# Side-chain edits in a nanobody against Tctex-1

Target, Tctex-1: MENIEQEVCFQNLKEHVHTLSTQIIQEKIGKKQYNQNEAQNWTNQLCESILKELTKMNKNFKFIVNCLIMQRADCGLNMSGSCFWDNDVDGNVTIKWENQSMIVIINIFACGL

Starting nanobody, numbered sequentially along the chain: EVQLVESGGGLVQPGGSLRLSCAASGFTLNPAFAIGWVRRAPGKGEELVARIILFNGKTYYADSVKGRFTISADISKNTAYLQMNSLRVEDTAVYYCARMYVKSYDDWKYDIWGQGTLVTVSS

Modelled complex:
């Protein structure tokens, strides 16, 4: 049974949040090539769009959305985060998306109200 | 119990119209997903004829039905529709409704299927 509007435990929303975020990235920038002059605007647009749709999906959380766009290159990137929160309710999901010219990483943190 | 239930199929003459419905039960249509209509005709493979992305309403149509079929969704009724106009004998098929999502760049997956509804176009 999928009743995502009423869900109060983020673990049970993770797949829907991941799917929604992937769809938004695809629709907004999926066919674009990396462009240094536009990338910051794209991160802003993705964060705003994802946050808008998350708050429509479920009203039981505060959401933090972070977006990173990186030009595809033969280089490394390492990222970590730590949260002191309620493990039974709160949670996070990381979306990694890429096309031929860039990599997009979306980090979403959710805390129960 | 999550399921999609199609209705509206039947026998129709060439040039006629039908409207298929796809009602979601056990879950709500939500922005994370898309709804698609897939048809299977005897002796032919499966064809995605239309898809609607729920968060923005953007649509896709196969070339074989473009201009004749219209997909829509009514979130308040938890239902998607396929309006089929100017039907041809080659549109005869079982039409399936499916929930779709993008797994990775341009990699669409189907996770909930309906049982199908038969559309027969015949003189």
């Amino acid at each position: 049974m999928e009743n995502i509007e009423q869900e109060v435990c983020f673990q049970n929303l993770k797949e829907h949040v991941h799917t929604l975020s992937t769809q938004i990235i695809q629709e907004k920038i999926g066919k674009k090539q990396y462009n240094q002059n536009e990338a910051q605007n794209w991160t802003n647009q993705l964060c705003e769009s994802i946050l808008k749709e998350l708050t429509k999906m479920n009203k039981n959380f505060k959401f933090i959305v972070n977006c990173l766009i990186m030009q595809r290159a033969d280089c490394g990137l390492n990222m970590s985060g730590s949260c002191f929160w309620d493990n039974d309710v709160d949670g996070n999901v990381t979306i990694k998306w890429e096309n031929q010219s860039m990599i997009v990483i979306i980090n979403i943190f959710a805390c129960g109200l | 119990e999550v399921q999609l239930v199609e209705s509206g199929g039947g026998l129709v003459q060439p040039g006629g119209s039908l409207r298929l419905s796809c009602a979601a039960s056990g879950f709500t249509l939500n922005p994370a997903f898309a709804i698609g209509w897939v048809r299977r005709a005897p002796g032919k493979g499966e064809e995605l004829v239309a898809r609607i992305i729920l968060f923005n309403g953007k649509t896709y149509y196969a070339d074989s039905v473009k201009g004749r079929f219209t997909i829509s969704a009514d979130i308040s009724k938890n239902t998607a529709y396929l309006q089929m106009n100017s039907l041809r004998v080659e549109d005869t098929a079982v039409y399936y409704c499916a929930r779709m999502y993008v797994k990775s760049y341009d990699d669409w997956k189907y996770d909930i299927w309906g049982q199908g509804t038969l559309v027969t176009v015949s003189s």

All structures and effects on binding described here come from computation, not from experiment.

## 1. K103P+D106S

K103P+D106S is predicted to impair binding severely relative to the starting nanobody, which remains the current lead. In the binder's CDR3, K103 only grazes target T22, while D106 makes a backbone hydrogen bond to target Q26. Proline may distort the loop, but the design has no reliable pose and the two effects cannot be separated.

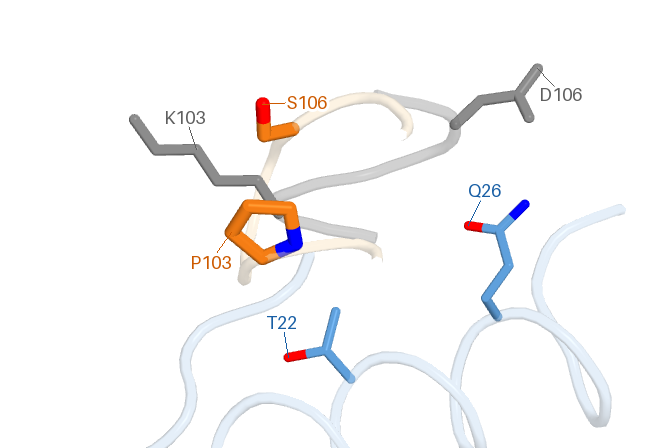
K103P+D106S overlaid on the current lead's pose near target T22 and Q26, with old side chains gray, new ones orange and target residues blue. Throughout, dashed lines are the polar contacts of just the one model drawn; only those that persist from model to model count as bonds in the text.

## 2. R99S

With R99S, predicted affinity is much lower. R99, in CDR3, forms a salt bridge with E2 near the target's N-terminus. Serine has neither the charge nor the reach to replace it, a plausible reason why no convincing complex emerges.

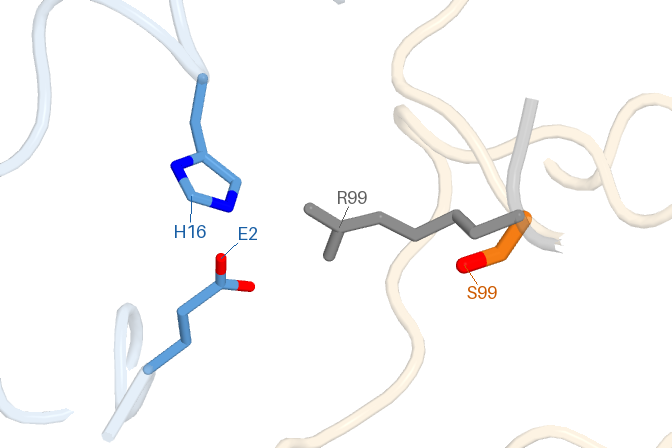
R99S overlaid on the current lead's pose, with target E2 and H16.

## 3. A32V

A32V scores far below the current lead. The alanine methyl in CDR1 rests against T19 and L20 on a target helix. The new pose is uncertain, but branched valine probably needs more room than this close approach allows.

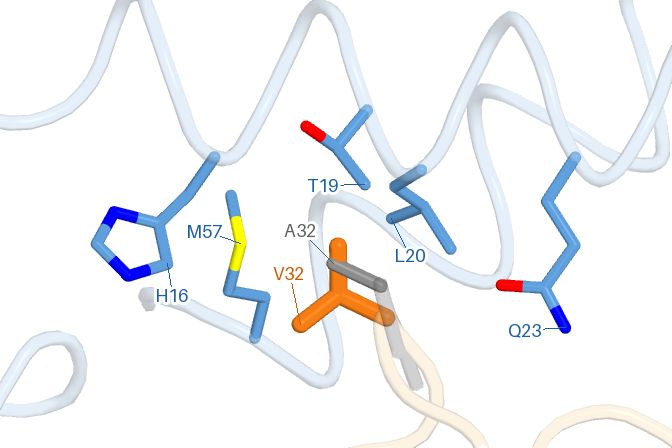
A32V beside target H16, T19, L20 and Q23.

## 4. F55Y+Y105G

F55Y+Y105G is expected to hurt binding badly. F55 in CDR2 lies against target Q23, I24, E27 and E53, and Y105 in CDR3 covers target Q26, G30, W97 and N99. One edit adds a hydroxyl and the other removes a whole ring. The design cannot be placed reliably, and this pair alone does not show which edit is responsible.

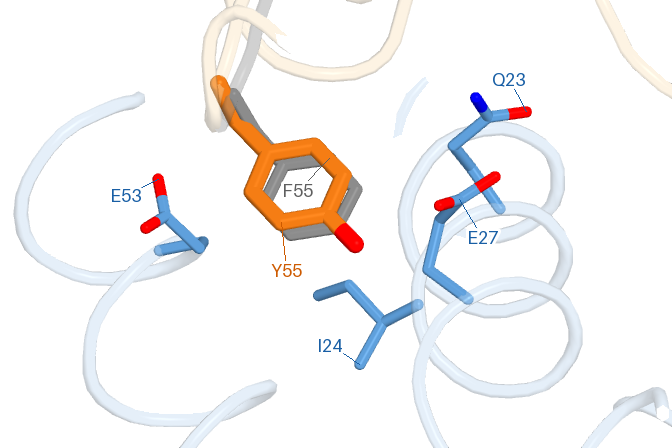
F55Y overlaid on the current lead's pose, with target Q23, I24, E27 and E53.

## 5. R99H+Y101E

Predicted affinity is far lower for R99H+Y101E. Histidine, shorter and mostly neutral, is a poor substitute for the arginine that pairs with target E2. Nearby in CDR3, glutamate puts a charge where a ring meets target T19. Either change could contribute, and there is no dependable pose to inspect.

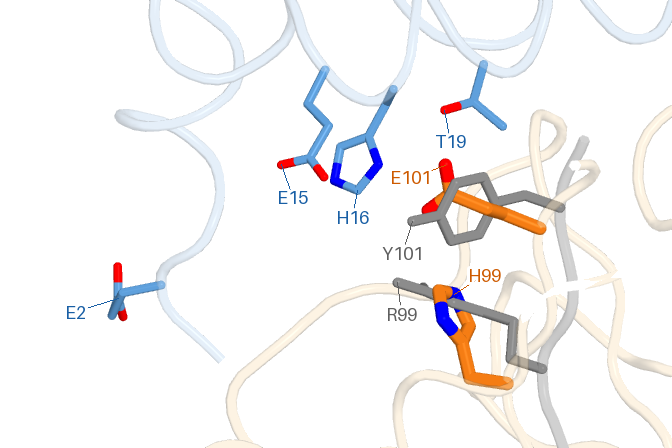
R99H+Y101E with target E2, E15, H16 and T19.

## 6. F33L

F33L is predicted to impair binding greatly. This CDR1 phenylalanine leans on H16 and T19 of the target helix. Leucine is also hydrophobic yet yields no credible pose, which suggests that the ring's size or flat shape matters.

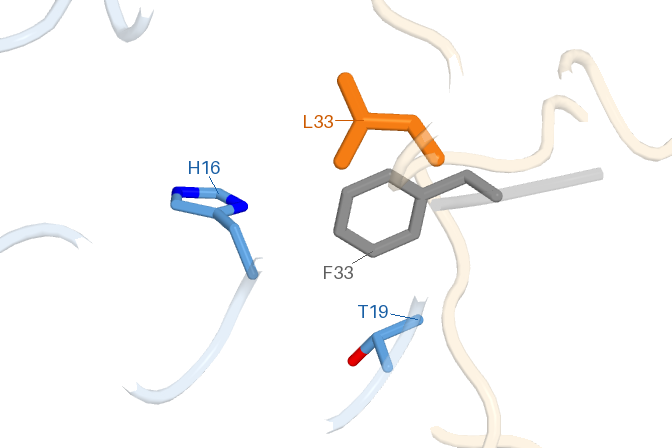
F33L next to target H16 and T19.

## 7. R99P

R99P scores far below the current lead. The modelled placement is unreliable, and proline may disturb the start of CDR3. Serine, histidine and proline all give up arginine's long, positively charged side chain, so losing the salt bridge to target E2 is a possible common cause.

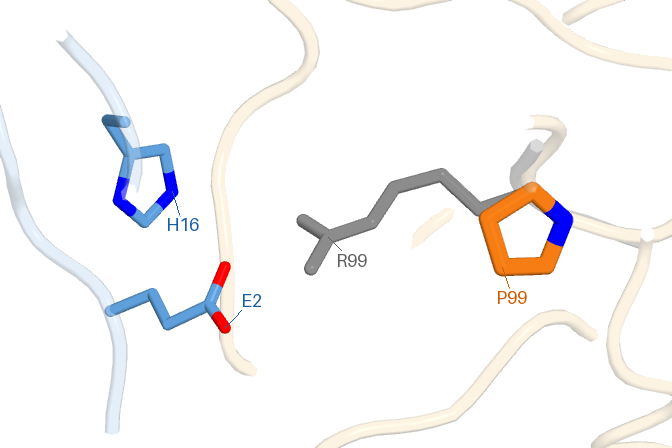
R99P overlaid on the current lead's pose near target E2 and H16.

## 8. A32S+N56S

A32S+N56S is expected to hurt binding. Serine adds a polar hydroxyl where A32 meets target T19 and L20, while N56 in CDR2 has only marginal contact with target E27. Crowding at position 32 would agree with design 3, but paired edits and an uncertain pose leave the cause open.

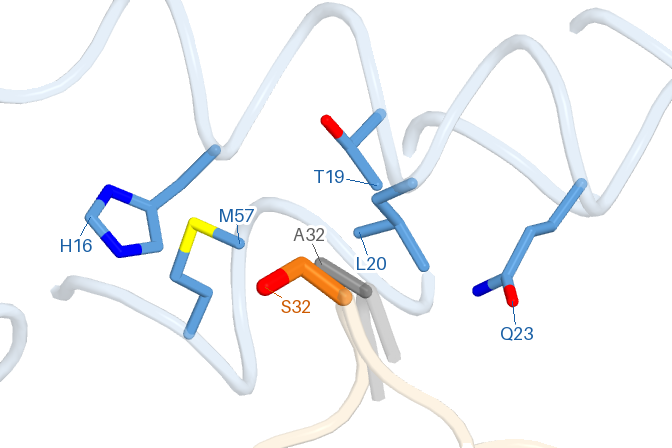
A32S among target H16, T19, L20 and Q23.

## 9. Y105G

For Y105G alone, predicted affinity is much lower. Glycine removes the ring that spans target Q26, G30, W97 and N99, and no well-defined complex remains. This edit could account for the loss in design 4, which therefore says little about F55Y.

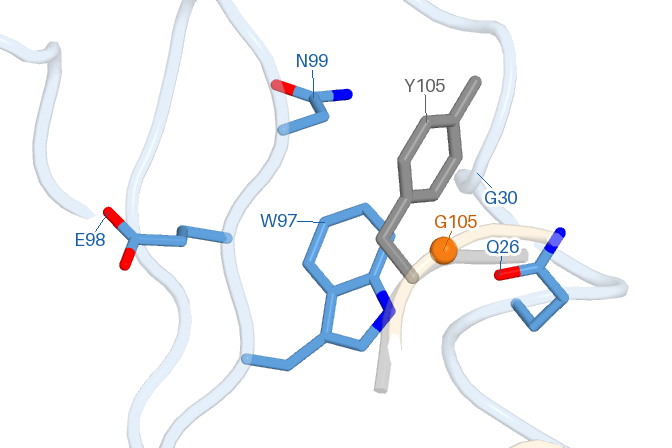
Y105G overlaid on the current lead's pose, with target Q26, G30, W97 and N99.

## 10. N30Y+F55Y

N30Y+F55Y is predicted to improve binding, and both edits pass into the current lead. In CDR1, N30 touches only target I4. Y30 lies across target E2, I4 and H16 and hydrogen-bonds to the E2 backbone. In CDR2, Y55 keeps target Q23, I24 and E53 while trading E27 for L20.

Elsewhere, binder V102 gains contact with target Q26 as binder Y105 loses it, and binder F33 leaves target H16. Tyrosine's broad ring and polar tip seem suited to these partly polar surfaces, though neither edit can be credited separately.

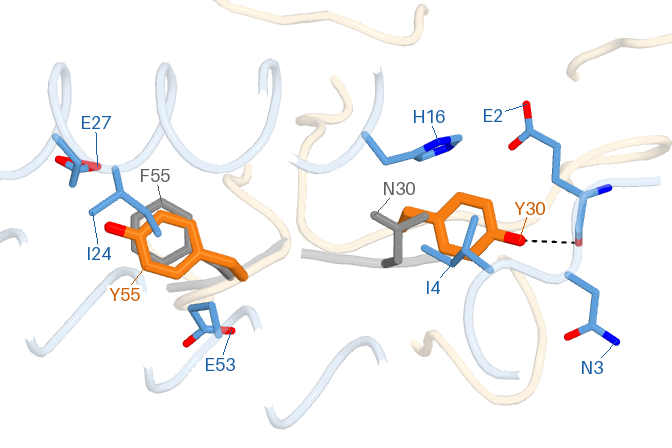
N30Y+F55Y with target E2, I4, H16, I24, E27 and E53.

## 11. Y101R

Y101R scores below the current lead. Arginine keeps the contact with target T19 and adds a salt bridge to target E15, and binder F33 and V102 gain some packing. However, the hydrogen bonds from binder Y30 to target E2 and from binder D106 to target Q26 disappear, and binder Y105 leaves target W97. These losses apparently outweigh the new charge pair.

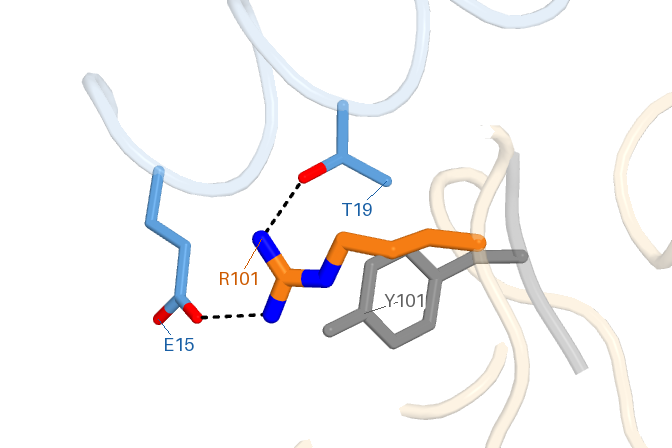
Y101R beside target E15 and T19.

## 12. A32G

With A32G, predicted affinity is much higher, and the edit joins N30Y+F55Y in the current lead. Where alanine presses on target T19 and L20, glycine only skims these residues and Q23.

The gains appear elsewhere. Binder Y30 gains a hydrogen bond to target E2, binder V102 reaches target Q23, and binder S104 hydrogen-bonds to the backbone of target E98, although binder Y101 loses target T19. Removing the methyl may let the nanobody settle more closely against the target, consistent with the poorer results for designs carrying valine or serine here.

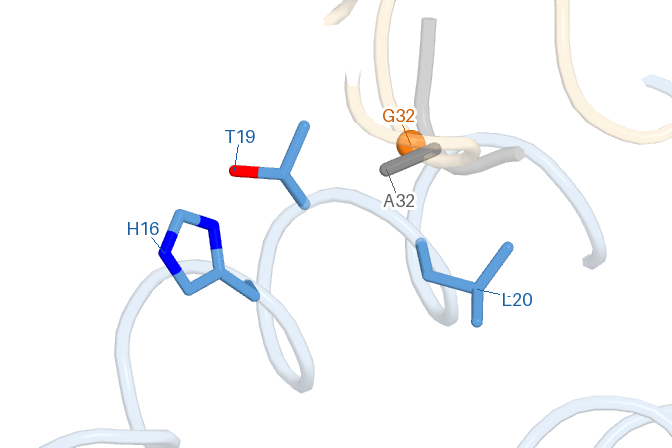
A32G facing target H16, T19 and L20.

## 13. V102L+Y105G

V102L+Y105G is expected to hurt binding severely. In the current lead, Y105 contacts target G30, K31, W97 and N99, and its backbone hydrogen-bonds to that of target E98, a strand residue. G105 merely brushes target Q26. Also in CDR3, L102 keeps valine's contacts with target Q23 and Q26 but loses T22.

Binder G32 gains backbone hydrogen bonds to target T19 and Q23, while binder Y30 and S104 lose their hydrogen bonds. Given design 9, the missing ring is a likely contributor; the effect of V102L alone is unknown.

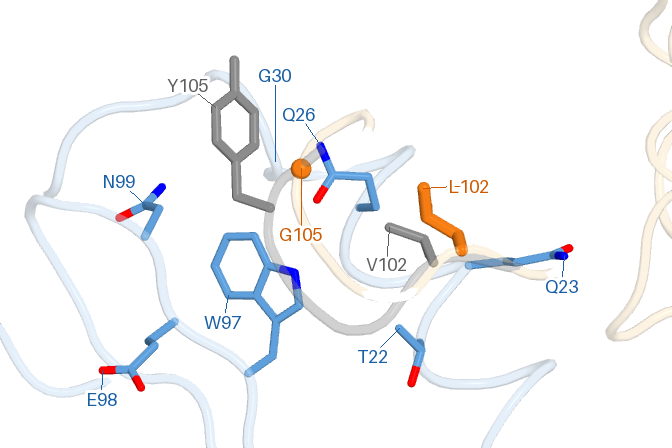
V102L+Y105G with target T22, Q23, Q26, G30, W97 and N99.

## 14. G32L

G32L scores far below the current lead. It puts a bulky side chain where glycine just clears target T19, L20 and Q23. No trustworthy pose results, but a lack of space would explain both this outcome and that of valine.

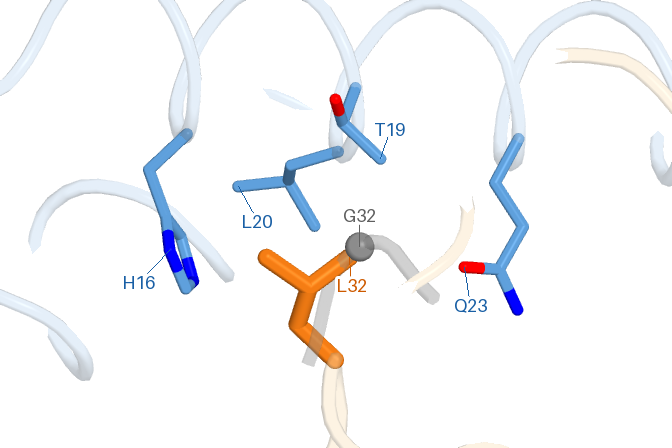
G32L beside target H16, T19, L20 and Q23.

## 15. Y105I

Y105I is predicted to impair binding sharply. Isoleucine still touches target G30 and N99 but misses K31 and W97, and both binder residues 104 and 105 lose their hydrogen bonds to the target E98 backbone. Hydrophobicity alone seems insufficient: the longer, flat tyrosine may hold CDR3 in position against the strand.

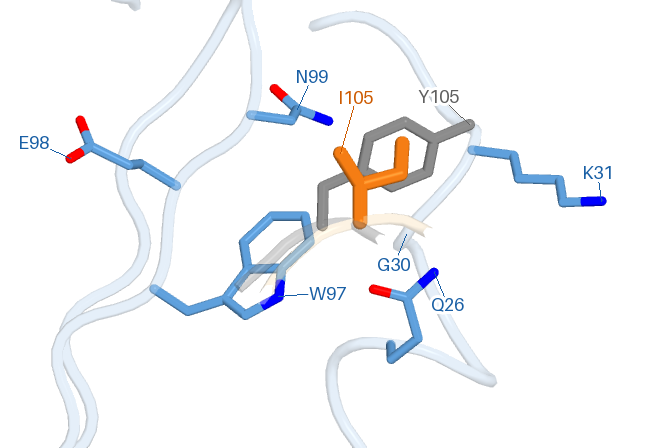
Y105I among target G30, K31, W97, E98 and N99.

## 16. D106L

Predicted affinity is far lower with D106L. The backbone hydrogen bond to target Q26 gives way to a glancing contact. Neighboring binder Y105 loses target K31 and its backbone bond to E98, although binder Y101 regains target T19. Aspartate may support a loop shape that leucine does not, since even backbone contacts can depend on side chains.

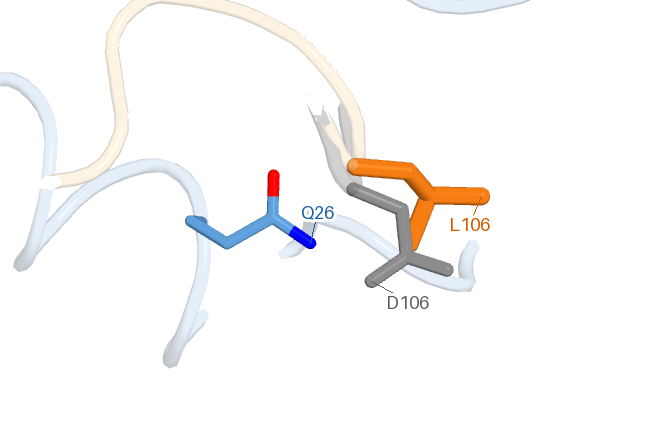
D106L next to target Q26.

## 17. Y30S+Y105V

Y30S+Y105V scores below the current lead. S30 hydrogen-bonds to target H16 but gives up tyrosine's bond to E2 and its packing against I4 and H16. V105 retains only target W97 and N99, and the hydrogen bonds to target E98 vanish.

Binder P31 gains target M57, and binder D106 swaps its backbone bond to target Q26 for another hydrogen bond to that residue. These changes may soften the loss, but the contacts do not clearly explain why it is smaller than with Y105I.

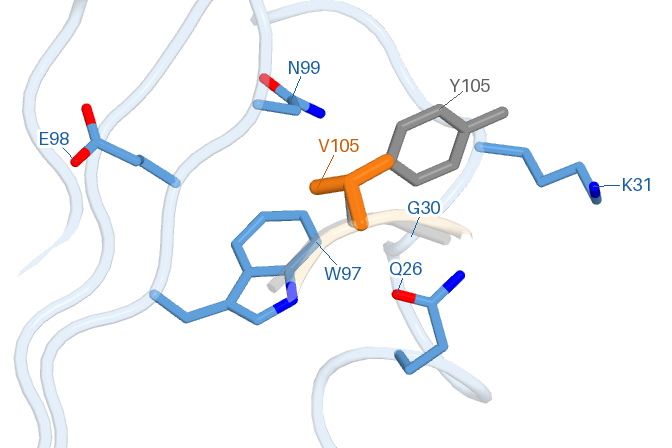
Y105V with target G30, K31, W97, E98 and N99.

## 18. S104F+Y105R

S104F+Y105R is expected to hurt binding greatly. Phenylalanine replaces a small residue that bonds to the target E98 backbone, and flexible, charged arginine replaces the ring beside target K31 and W97. Crowding and charge repulsion are both possible, but the pose is too uncertain to tell.

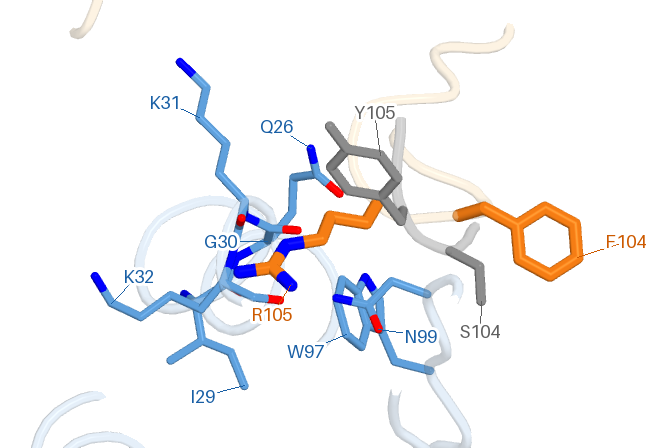
S104F+Y105R overlaid on the current lead's pose, with target Q26, G30, K31, W97 and N99.

## 19. G32L+N56S

For G32L+N56S, predicted affinity is much lower. Leucine again faces target T19, L20 and Q23 in place of glycine, and again no reliable complex forms in the model. G32L alone causes a large drop, so little can be concluded about changing N56, which hardly reaches target E27.

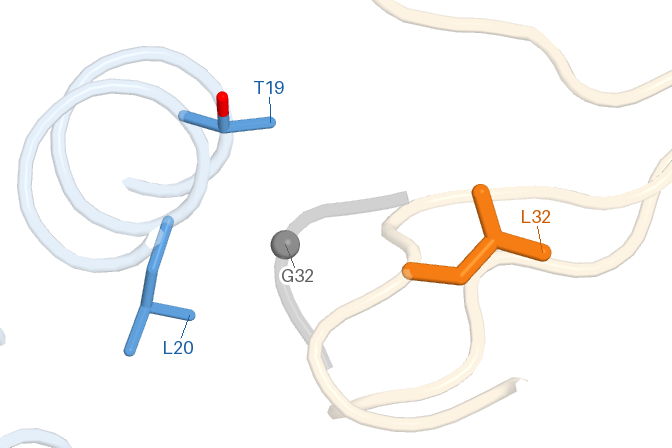
G32L overlaid on the current lead's pose near target T19 and L20.

## What Tctex-1 wants from a binder

The best overall is design 12, carrying N30Y+A32G+F55Y. It scores far above the starting nanobody, and its interface is predicted with moderate confidence.

Its sequence: EVQLVESGGGLVQPGGSLRLSCAASGFTLYPGFAIGWVRRAPGKGEELVARIILYNGKTYYADSVKGRFTISADISKNTAYLQMNSLRVEDTAVYYCARMYVKSYDDWKYDIWGQGTLVTVSS

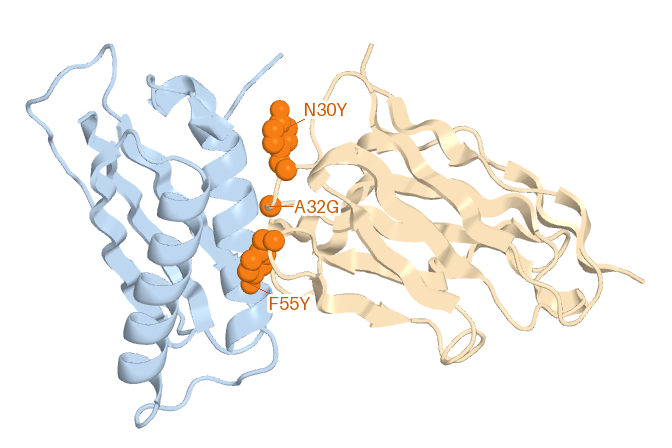
The whole final complex, with the target pale blue, the binder pale orange and side chains that differ from the start as orange spheres.

Along the target's helical surface, the predictions favor aromatic residues around a very small one. Binder Y30 reaches target E2, I4 and H16, binder F33 rests on target T19, and binder Y55 covers target L20, Q23, I24 and E53, with the gain from the two tyrosines shown only as a pair. Position 32 does best as glycine. Binder I53 and V102 add aliphatic contact around target Q23, and binder K58 supplies a positive charge for target E27, though none of these three is tested alone.

At the target's strand and neighboring loops, the predictions favor tyrosine at binder position 105, with its ring against target G30, K31, W97 and N99 and its backbone paired with E98. Small polar residues flank it: S104 bonds to the target E98 backbone and D106 to target Q26.

The predictions also favor keeping binder R99 and Y101, although neither is among the final model's main contacts. They disfavor added bulk at position 32, loss of the ring at 33 or 105, leucine at 106, and a new salt bridge that comes at the cost of existing hydrogen bonds.